# Substitutions in a minibinder against a bacterial HEPN domain-containing protein

Target, a bacterial HEPN domain-containing protein: MARSEQQNSARLFLRKAQEYLDSAEDNLVLERLTVAGGDAVHAGICAKDAFVTALSGTTGKAKDHSRAARELRDVLGSRAVAADAERCLRQLVSAKSEIEYGTGLMSEAKAETLVRRARTLVATAKDIVVLRR

Starting binder: SPLEEARRLYEEMREVLRRLRERGDDEIARRARRLEKLLARLSVQLREAEGGFFDEEEAEKLLRMFRRLAAFVEELVEEEEAAR

This is the structural model for those sequences.
Amino acid sequence: MARSEQQNSARLFLRKAQEYLDSAEDNLVLERLTVAGGDAVHAGICAKDAFVTALSGTTGKAKDHSRAARELRDVLGSRAVAADAERCLRQLVSAKSEIEYGTGLMSEAKAETLVRRARTLVATAKDIVVLRR
Amino acid sequence: SPLEEARRLYEEMREVLRRLRERGDDEIARRARRLEKLLARLSVQLREAEGGFFDEEEAEKLLRMFRRLAAFVEELVEEEEAAR
């Protein structure tokens, strides 16, 4: 993938991530907690795809989400945010299966936590993709 | 009461968001417009509650929704102030 196509793809992923985060926050306000949690998971994964694409030029290499957090840490390298971003992604990925296939409803506290983790990843993606940090 | 507090939050947020939409940069203004739409959705429920269609539990839930929205509005104010 050419470098200009990398940056275009990264910006598209970031745009999608922002839409999911906005939706997650709206649903948290409206007490649609399971949907808020699901939207937060999608926002975080899209944000990760945005900055991984911007930094490495590859998307979808880690088909297994459990390996995605390690690849995220490797791509971020020595950045101060690397450890926190990895933790945020691990928390979002671990929630994904329960949200999609579990029978329980999302608690308010869990939904708030997932939204905060997604917000952290979207902020990281903006720093890397838009601010070129 | 829950409805009196929710009405107070509505009035405060409406004015704050209008100012952010008008004086914020493009990104701040975009986010202010999104929050204005959500506030408008909640205001419909507030009018219904004030008309007597909500019991106490429903009124308290509505107040929680206004308080969560207020927290997001405050975050936006802080970001706008930091961007100046």
């Amino acid at each position: 993938m050419a470098r200009s196509e990398q940056q275009n793809s990264a910006r598209l992923f970031l745009r999608k991530a922002q839409e999911y985060l906005d939706s997650a926050e709206d649903n948290l306000v409206l007490e649609r907690l399971t949907v808020a949690g699901g939207d937060a998971v999608h926002a975080g994964i899209c944000a990760k795809d945005a900055f991984v694409t911007a930094l490495s030029g590859t998307t979808g290499k880690a088909k297994d989400h459990s390996r995605a957090a390690r690849e995220l840490r490797d791509v971020l390298g020595s950045r101060a945010v690397a450890a926190d971003a990895e933790r945020c992604l691990r928390q979002l990925v671990s929630a994904k299966s329960e949200i999609e296939y579990g029978t329980g409803l999302m608690s308010e506290a869990k939904a708030e936590t997932l939204v905060r983790r997604a917000r952290t990843l979207v902020a990281t993606a903006k720093d890397i993709v838009v601010l070129r940090r | 009461s829950p409805l009196e507090e929710a009405r107070r939050l509505y009035e405060e947020m409406r004015e704050v968001l209008r100012r952010l939409r008008e004086r914020g940069d493009d990104e701040i203004a975009r986010r202010a417009r999104r929050l204005e739409k959500l506030l408008a959705r909640l205001s419909v429920q507030l009018r219904e509650a004030e008309g007597g269609f909500f019991d106490e539990e429903e009124a308290e839930k509505l107040l929680r929704m206004f308080r969560r929205l207020a927290a997001f509005v405050e975050e936006l104010v802080e970001e706008e102030e930091a961007a100046r």

All structures and binding effects here are computed, not measured, and may be mistaken.

## R34N/R41Q

On the binder's second helix, Arg34 forms salt bridges with the target's Asp22, Glu25 and Asp26, while Arg41 sits near the like-charged target Arg32. How does R34N/R41Q compare with the starting design?

It is predicted to bind comparably, so the start remains the running best. Asn34 only grazes target Asp22, and Gln41 target Leu30. Relief from repulsion may offset the lost salt bridges.

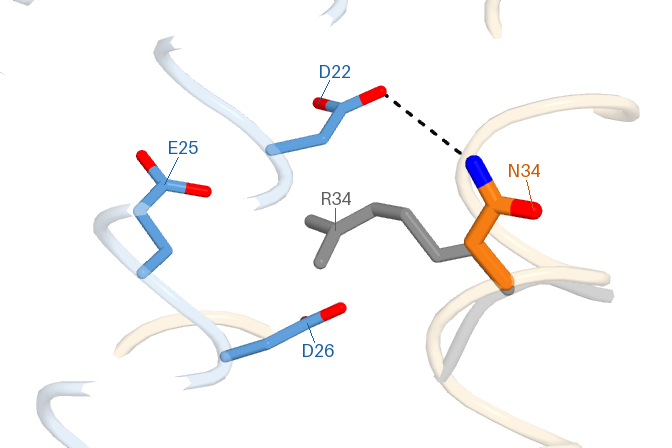
R34N beside target Asp22, Glu25 and Asp26, with the old side chain gray, the new one orange and target residues blue. Dashes in these pictures mark polar contacts in a single prediction; the discussion ignores those that don't recur across predictions.

## R34H/R68L

Binder Arg34 faces that acidic patch, and third-helix Arg68 rests on target Leu28 and Val29 while pairing with Glu108 and Glu112. Is R34H/R68L a predicted improvement?

No, it is a step backward, with no reliable placement on the target. Removing salt bridges from both helices at once may cost too much.

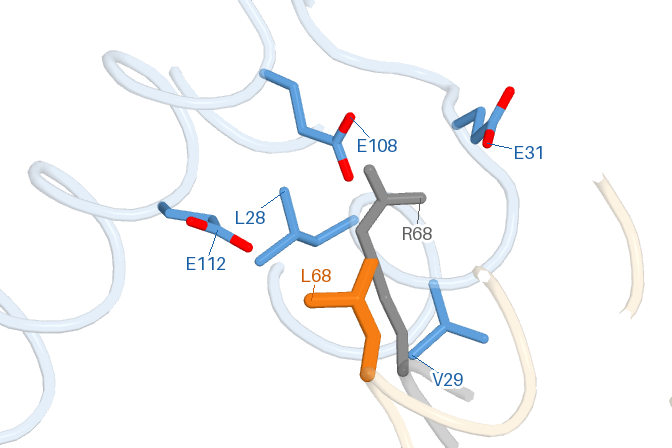
R68L near target Leu28, Val29, Glu31, Glu108 and Glu112.

## A40F/F72R

Binder Ala40 has no lasting target contact, while Phe72 lies against target Glu25 and Val29. Is A40F/F72R bad news for binding?

No, the prediction is neutral. Phe40 stays out of the interface, and Arg72 covers the same residues, probably with its long aliphatic stem.

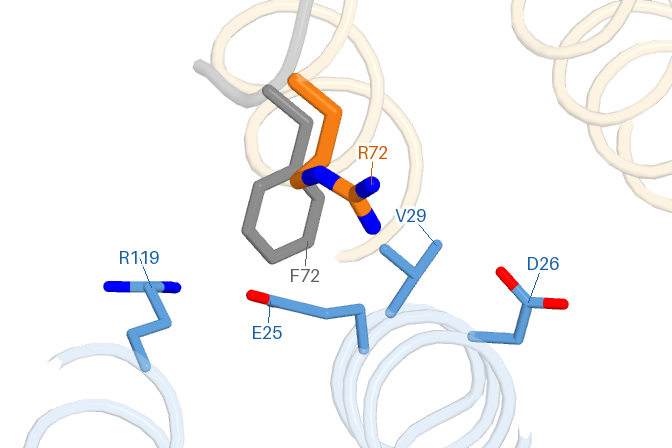
F72R near target Glu25, Asp26, Val29 and Arg119.

## R30I/R34K

Binder Arg30 and Arg34 both pair with target Asp22, and Arg34 also reaches Glu25 and Asp26. How does R30I/R34K compare with the running best?

It is predicted to bind worse, and its position is uncertain. Isoleucine cannot form a salt bridge, and lysine may not make up for that, but neither is tested alone.

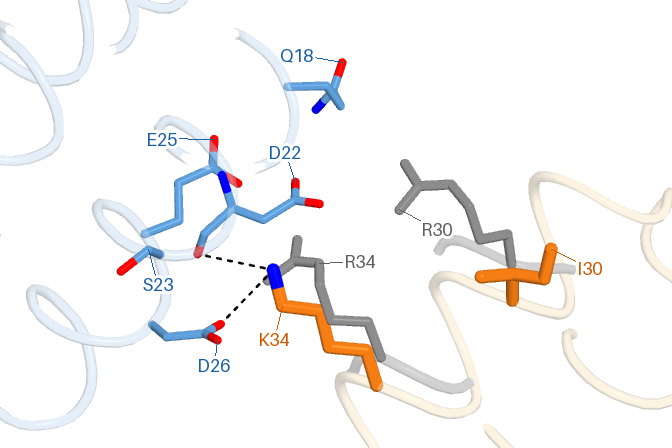
R34K and R30I near target Gln18, Asp22, Ser23, Glu25 and Asp26.

## R41E/K61H/R64Y/L69F

Binder Arg41 neighbors target Arg32, Lys61 and Arg64 engage the target's loop residue Glu31, and Leu69 brushes target Val29. Does this variant improve on the running best?

No, predicted binding is roughly equal, although the binder sits differently. Glu41 pairs with target Arg116 and Arg119, and His61 hydrogen-bonds to target Gln18 and Asp22. Tyr64 and Phe69 make only glancing contact. The new contacts apparently just replace the old ones.

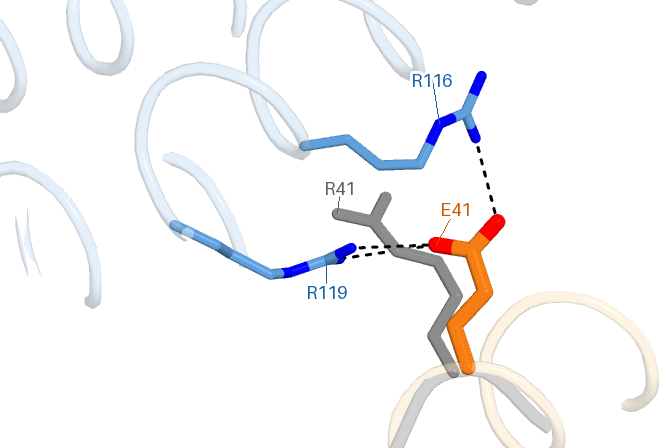
R41E near target Arg116 and Arg119, with the old binder laid onto the new pose.

## M13L/D26E/R68T/E75M

Binder Met13 and Asp26 lack steady target contacts. Arg68 touches target Leu28, Val29, Glu108 and Glu112, and Glu75 skims target Arg119. Do these substitutions hurt binding?

No, they are computed to be neutral. Leu13 and Glu26 remain uninvolved. Thr68 loses the salt bridges but keeps target Leu28 and Val29, while Met75 settles against target Arg119, perhaps compensating.

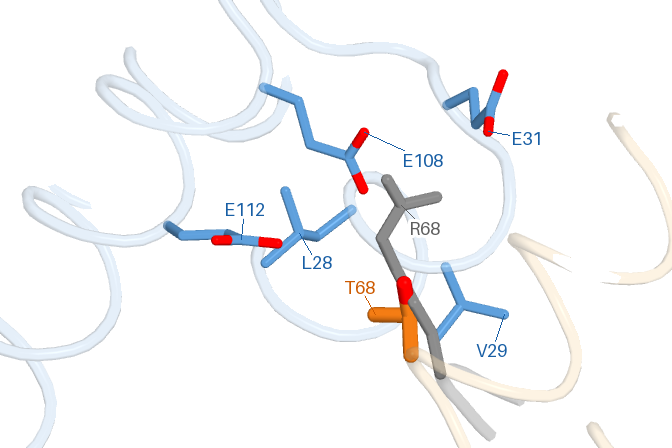
R68T near target Leu28, Val29, Glu31, Glu108 and Glu112.

## D26E/E75F

Binder Asp26 has no steady partner, and third-helix Glu75 hardly reaches target Arg119. How does binding fare with D26E/E75F?

It is predicted to be better, and this variant becomes the running best. Phe75 lies against target Arg119, while Glu26 still has no partner. Elsewhere, binder Arg31 meets target Gln18, and binder Glu79 pairs with target Lys126. Phe75 is the likelier contributor, since aromatic rings suit arginine's stem and flat charged group.

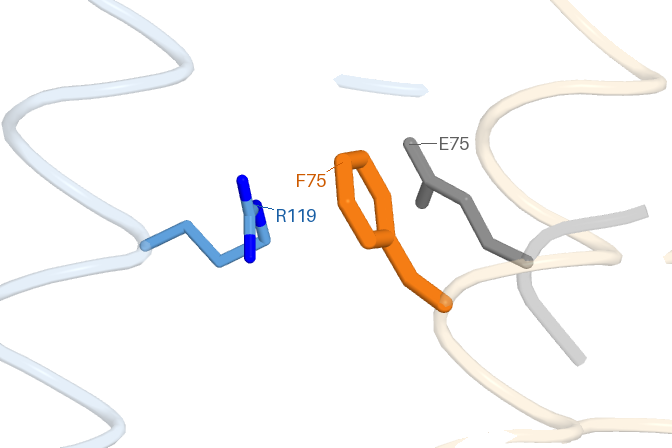
E75F beside target Arg119.

## L38W/R68I

Binder Leu38, on the second helix, nestles against target Asp26, Val29 and Leu30. Arg68 now contacts target Leu28 and Val29 and pairs with Glu31, Glu108 and Glu112. Is L38W/R68I a step forward?

No, it is a large predicted step backward, with no dependable pose. Tryptophan may be too bulky for the leucine's place, and isoleucine gives up the salt bridges.

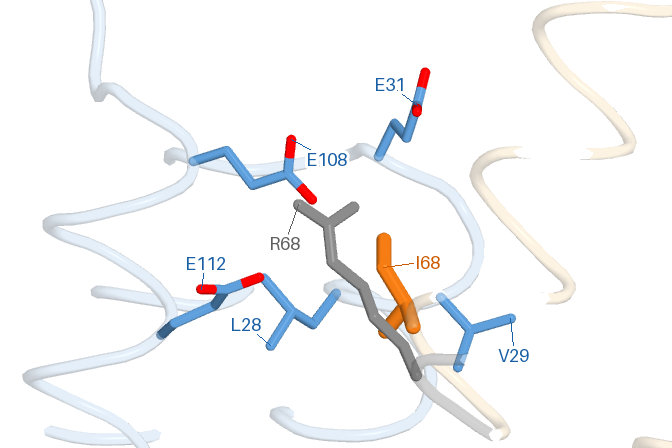
R68I near target Leu28, Val29, Glu31, Glu108 and Glu112.

## R31G/L69W/F72N/F75E

Binder Arg31 touches target Gln18, Leu69 target Val29, Phe72 target Glu25 and Val29, and Phe75 target Arg119. Is changing all four bad news?

Yes, predicted binding suffers. Gly31 loses contact, and the other three only skim their partners. Lost packing probably matters, and glycine may loosen the helix. Despite its opposite charge, Glu75 forms no salt bridge with target Arg119.

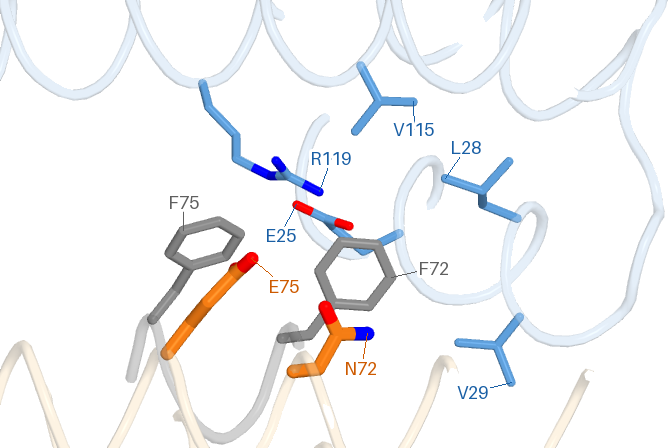
F72N and F75E near target Glu25, Leu28, Val29, Val115 and Arg119.

## R30F/F72Y

Binder Arg30 now only brushes target Asp22, while Phe72 covers target Glu25 and Val29. How does R30F/F72Y compare with the running best?

It is predicted to bind far worse. Phe30 has no lasting contact, Tyr72 keeps the same partners, and binder Arg31 gains a salt bridge to target Asp22. These contacts do not explain the drop.

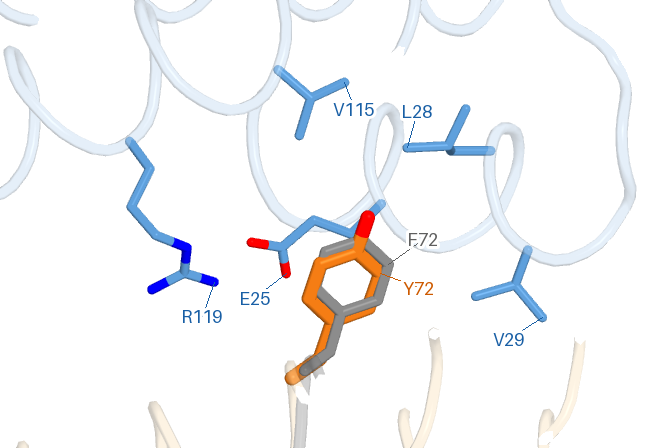
F72Y near target Glu25, Leu28, Val29, Val115 and Arg119.

## L38Y/R41K

Binder Leu38 sits on target Asp26, Val29 and Leu30, and Arg41 leans on target Leu30 near Arg32. Does L38Y/R41K offer an improvement?

No, the prediction is much worse, and the binder has no trustworthy placement. Both variants with a large ring at position 38 fare badly, suggesting limited room, though each carries a second substitution.

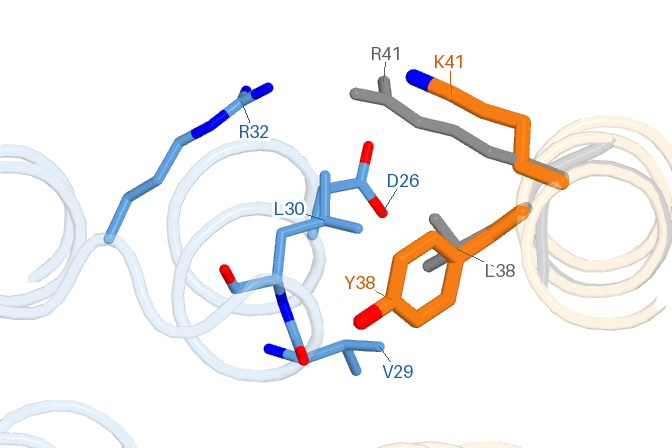
L38Y and R41K near target Asp26, Val29, Leu30 and Arg32, with the variant laid onto the earlier design's pose.

## E27Q/R64N

Binder Glu27 grazes target Gln18, and third-helix Arg64 pairs with target Glu31. Does E27Q/R64N harm binding?

Yes, computed binding declines. Gln27 behaves much as before, but Asn64 loses contact. It is probably too short, and lacks the charge, to hold the target's acidic loop residue in this pose.

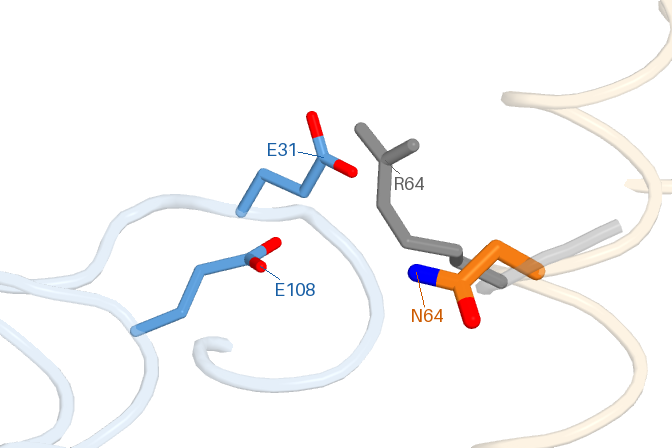
R64N near target Glu31 and Glu108.

## R34Q/R41I

Binder Arg34 binds target Asp22, Glu25 and Asp26, while Arg41 touches target Leu30 close to Arg32. How does R34Q/R41I measure up?

It is predicted to bind better and becomes the running best. Gln34 and Ile41 make only light contact, but binder Arg31 moves in to pair with target Asp22 and Glu25, leaving the like-charged Lys126. The acidic patch thus keeps a partner while repulsion from target Arg32 disappears, which may explain the gain.

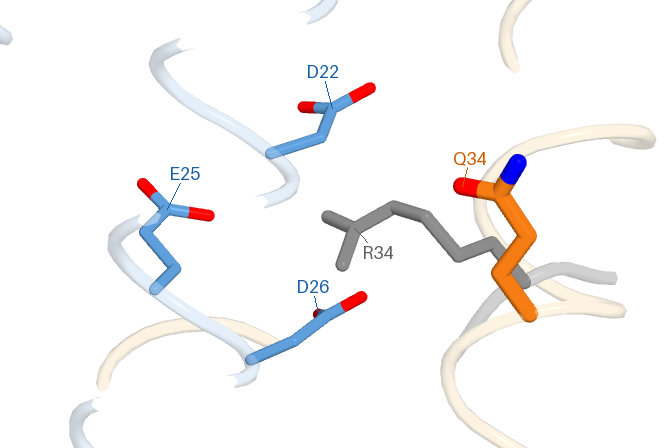
R34Q beside target Asp22, Glu25 and Asp26.

## F54H/M65Q/R68T/A71M

Binder Phe54, in a loop, and Ala71 lack steady contacts. Met65 rests on target Leu30 and Glu31, and Arg68 touches target Leu28 and Val29 while pairing with Glu31 and Glu108. Is this variant an advance?

Yes, it is a predicted improvement and the new running best. Gln65 hydrogen-bonds to the backbone of target Val29, Thr68 keeps target Leu28 and Val29, and Met71 reaches target Glu112. His54 stays uninvolved. The added hydrogen bond and packing may outweigh the lost salt bridges, though no single substitution can be credited.

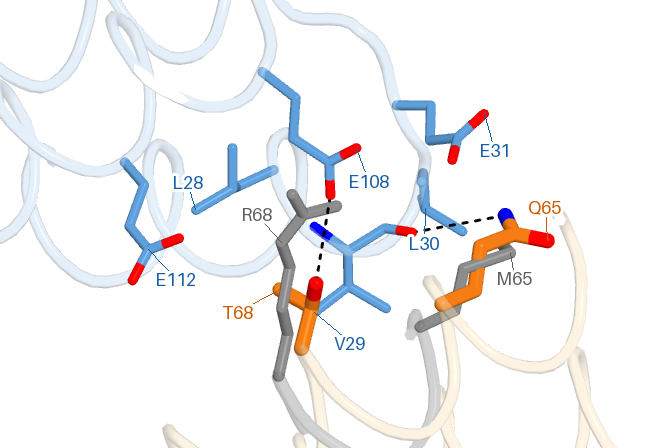
R68T and M65Q near target Leu28, Val29, Leu30, Glu31, Glu108 and Glu112.

## R31K/D55N/A83K/R84Q

Binder Arg31 now pairs with target Asp22, Glu25 and Asp26, whereas Asp55, Ala83 and Arg84 have no steady partners. Is this set bad news?

No, the prediction is about even, and the running best stays. Lys31 keeps salt bridges to target Asp22 and Glu25, and binder Gln34 gains a hydrogen bond to the Asp22 backbone, perhaps covering the difference. The other new residues remain uninvolved.

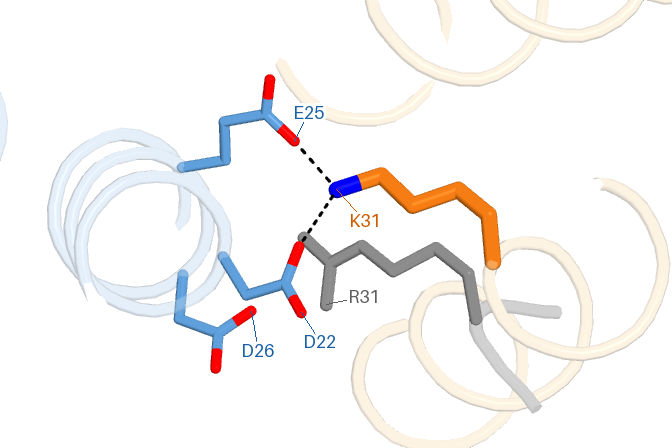
R31K beside target Asp22, Glu25 and Asp26.

## V16I/R31K

Binder Val16, on the first helix, has no lasting target contact, while Arg31 holds the acidic patch. How does V16I/R31K compare?

It is predicted to bind comparably and is not carried forward. Neither new residue makes steady contact, but binder Gln34 hydrogen-bonds to target Asp26 and the Asp22 backbone, possibly standing in for the arginine.

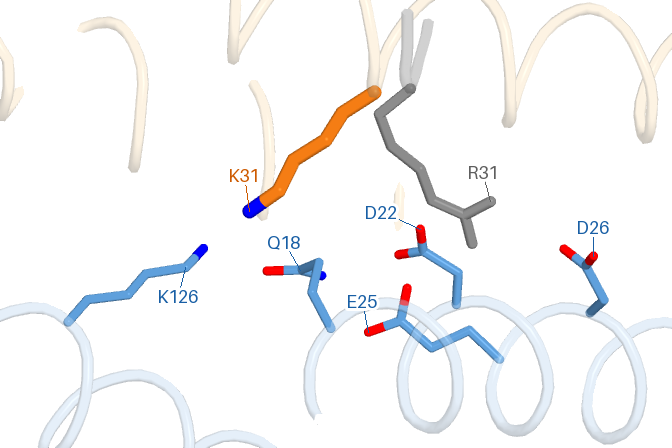
R31K near target Gln18, Asp22, Glu25, Asp26 and Lys126.

## The overall best and what the target wants

The best design carries D26E/R34Q/R41I/F54H/M65Q/R68T/A71M/E75F and is predicted to bind far better than the start, with a confidently modelled interface.

Final binder: SPLEEARRLYEEMREVLRRLRERGDEEIARRARQLEKLLAILSVQLREAEGGFHDEEEAEKLLRQFRTLAMFVEFLVEEEEAAR

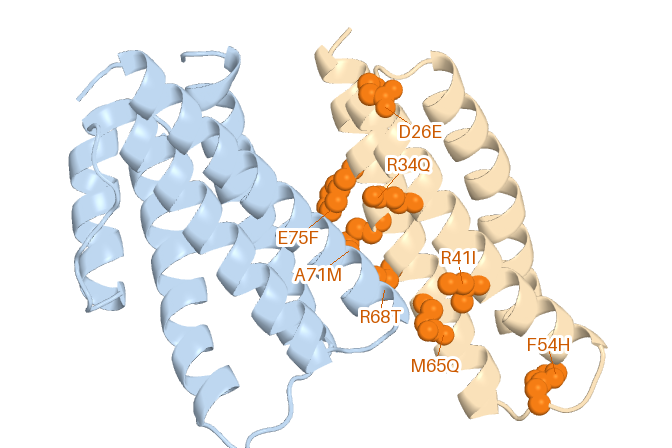
The final complex, with the target pale blue, the binder pale orange and side chains that differ from the start as orange spheres.

The predictions favor close packing around target Leu28, Val29 and Leu30, supplied by binder Leu38, Thr68, Leu69 and Phe72, with a polar Gln65 bonding to the Val29 backbone. Farther along the binder's third helix, they favor Met71 against target Glu112 and an aromatic Phe75 against target Arg119, which also pairs with binder Glu79.

Around that packing, the target's acidic Asp22, Glu25 and Asp26 suit a positive or hydrogen-bonding partner at binder position 31 or 34. Target Glu31 and Glu108 suit a long, positive Arg64, while an uncharged position 41 avoids repulsion from target Arg32.

The predictions disfavor variants with large rings at binder position 38, hydrophobic replacements for Arg30, leucine or isoleucine at 68, asparagine at 64, or tyrosine or asparagine at 72. Each appears only alongside other substitutions, so these are cautions and not firm rules.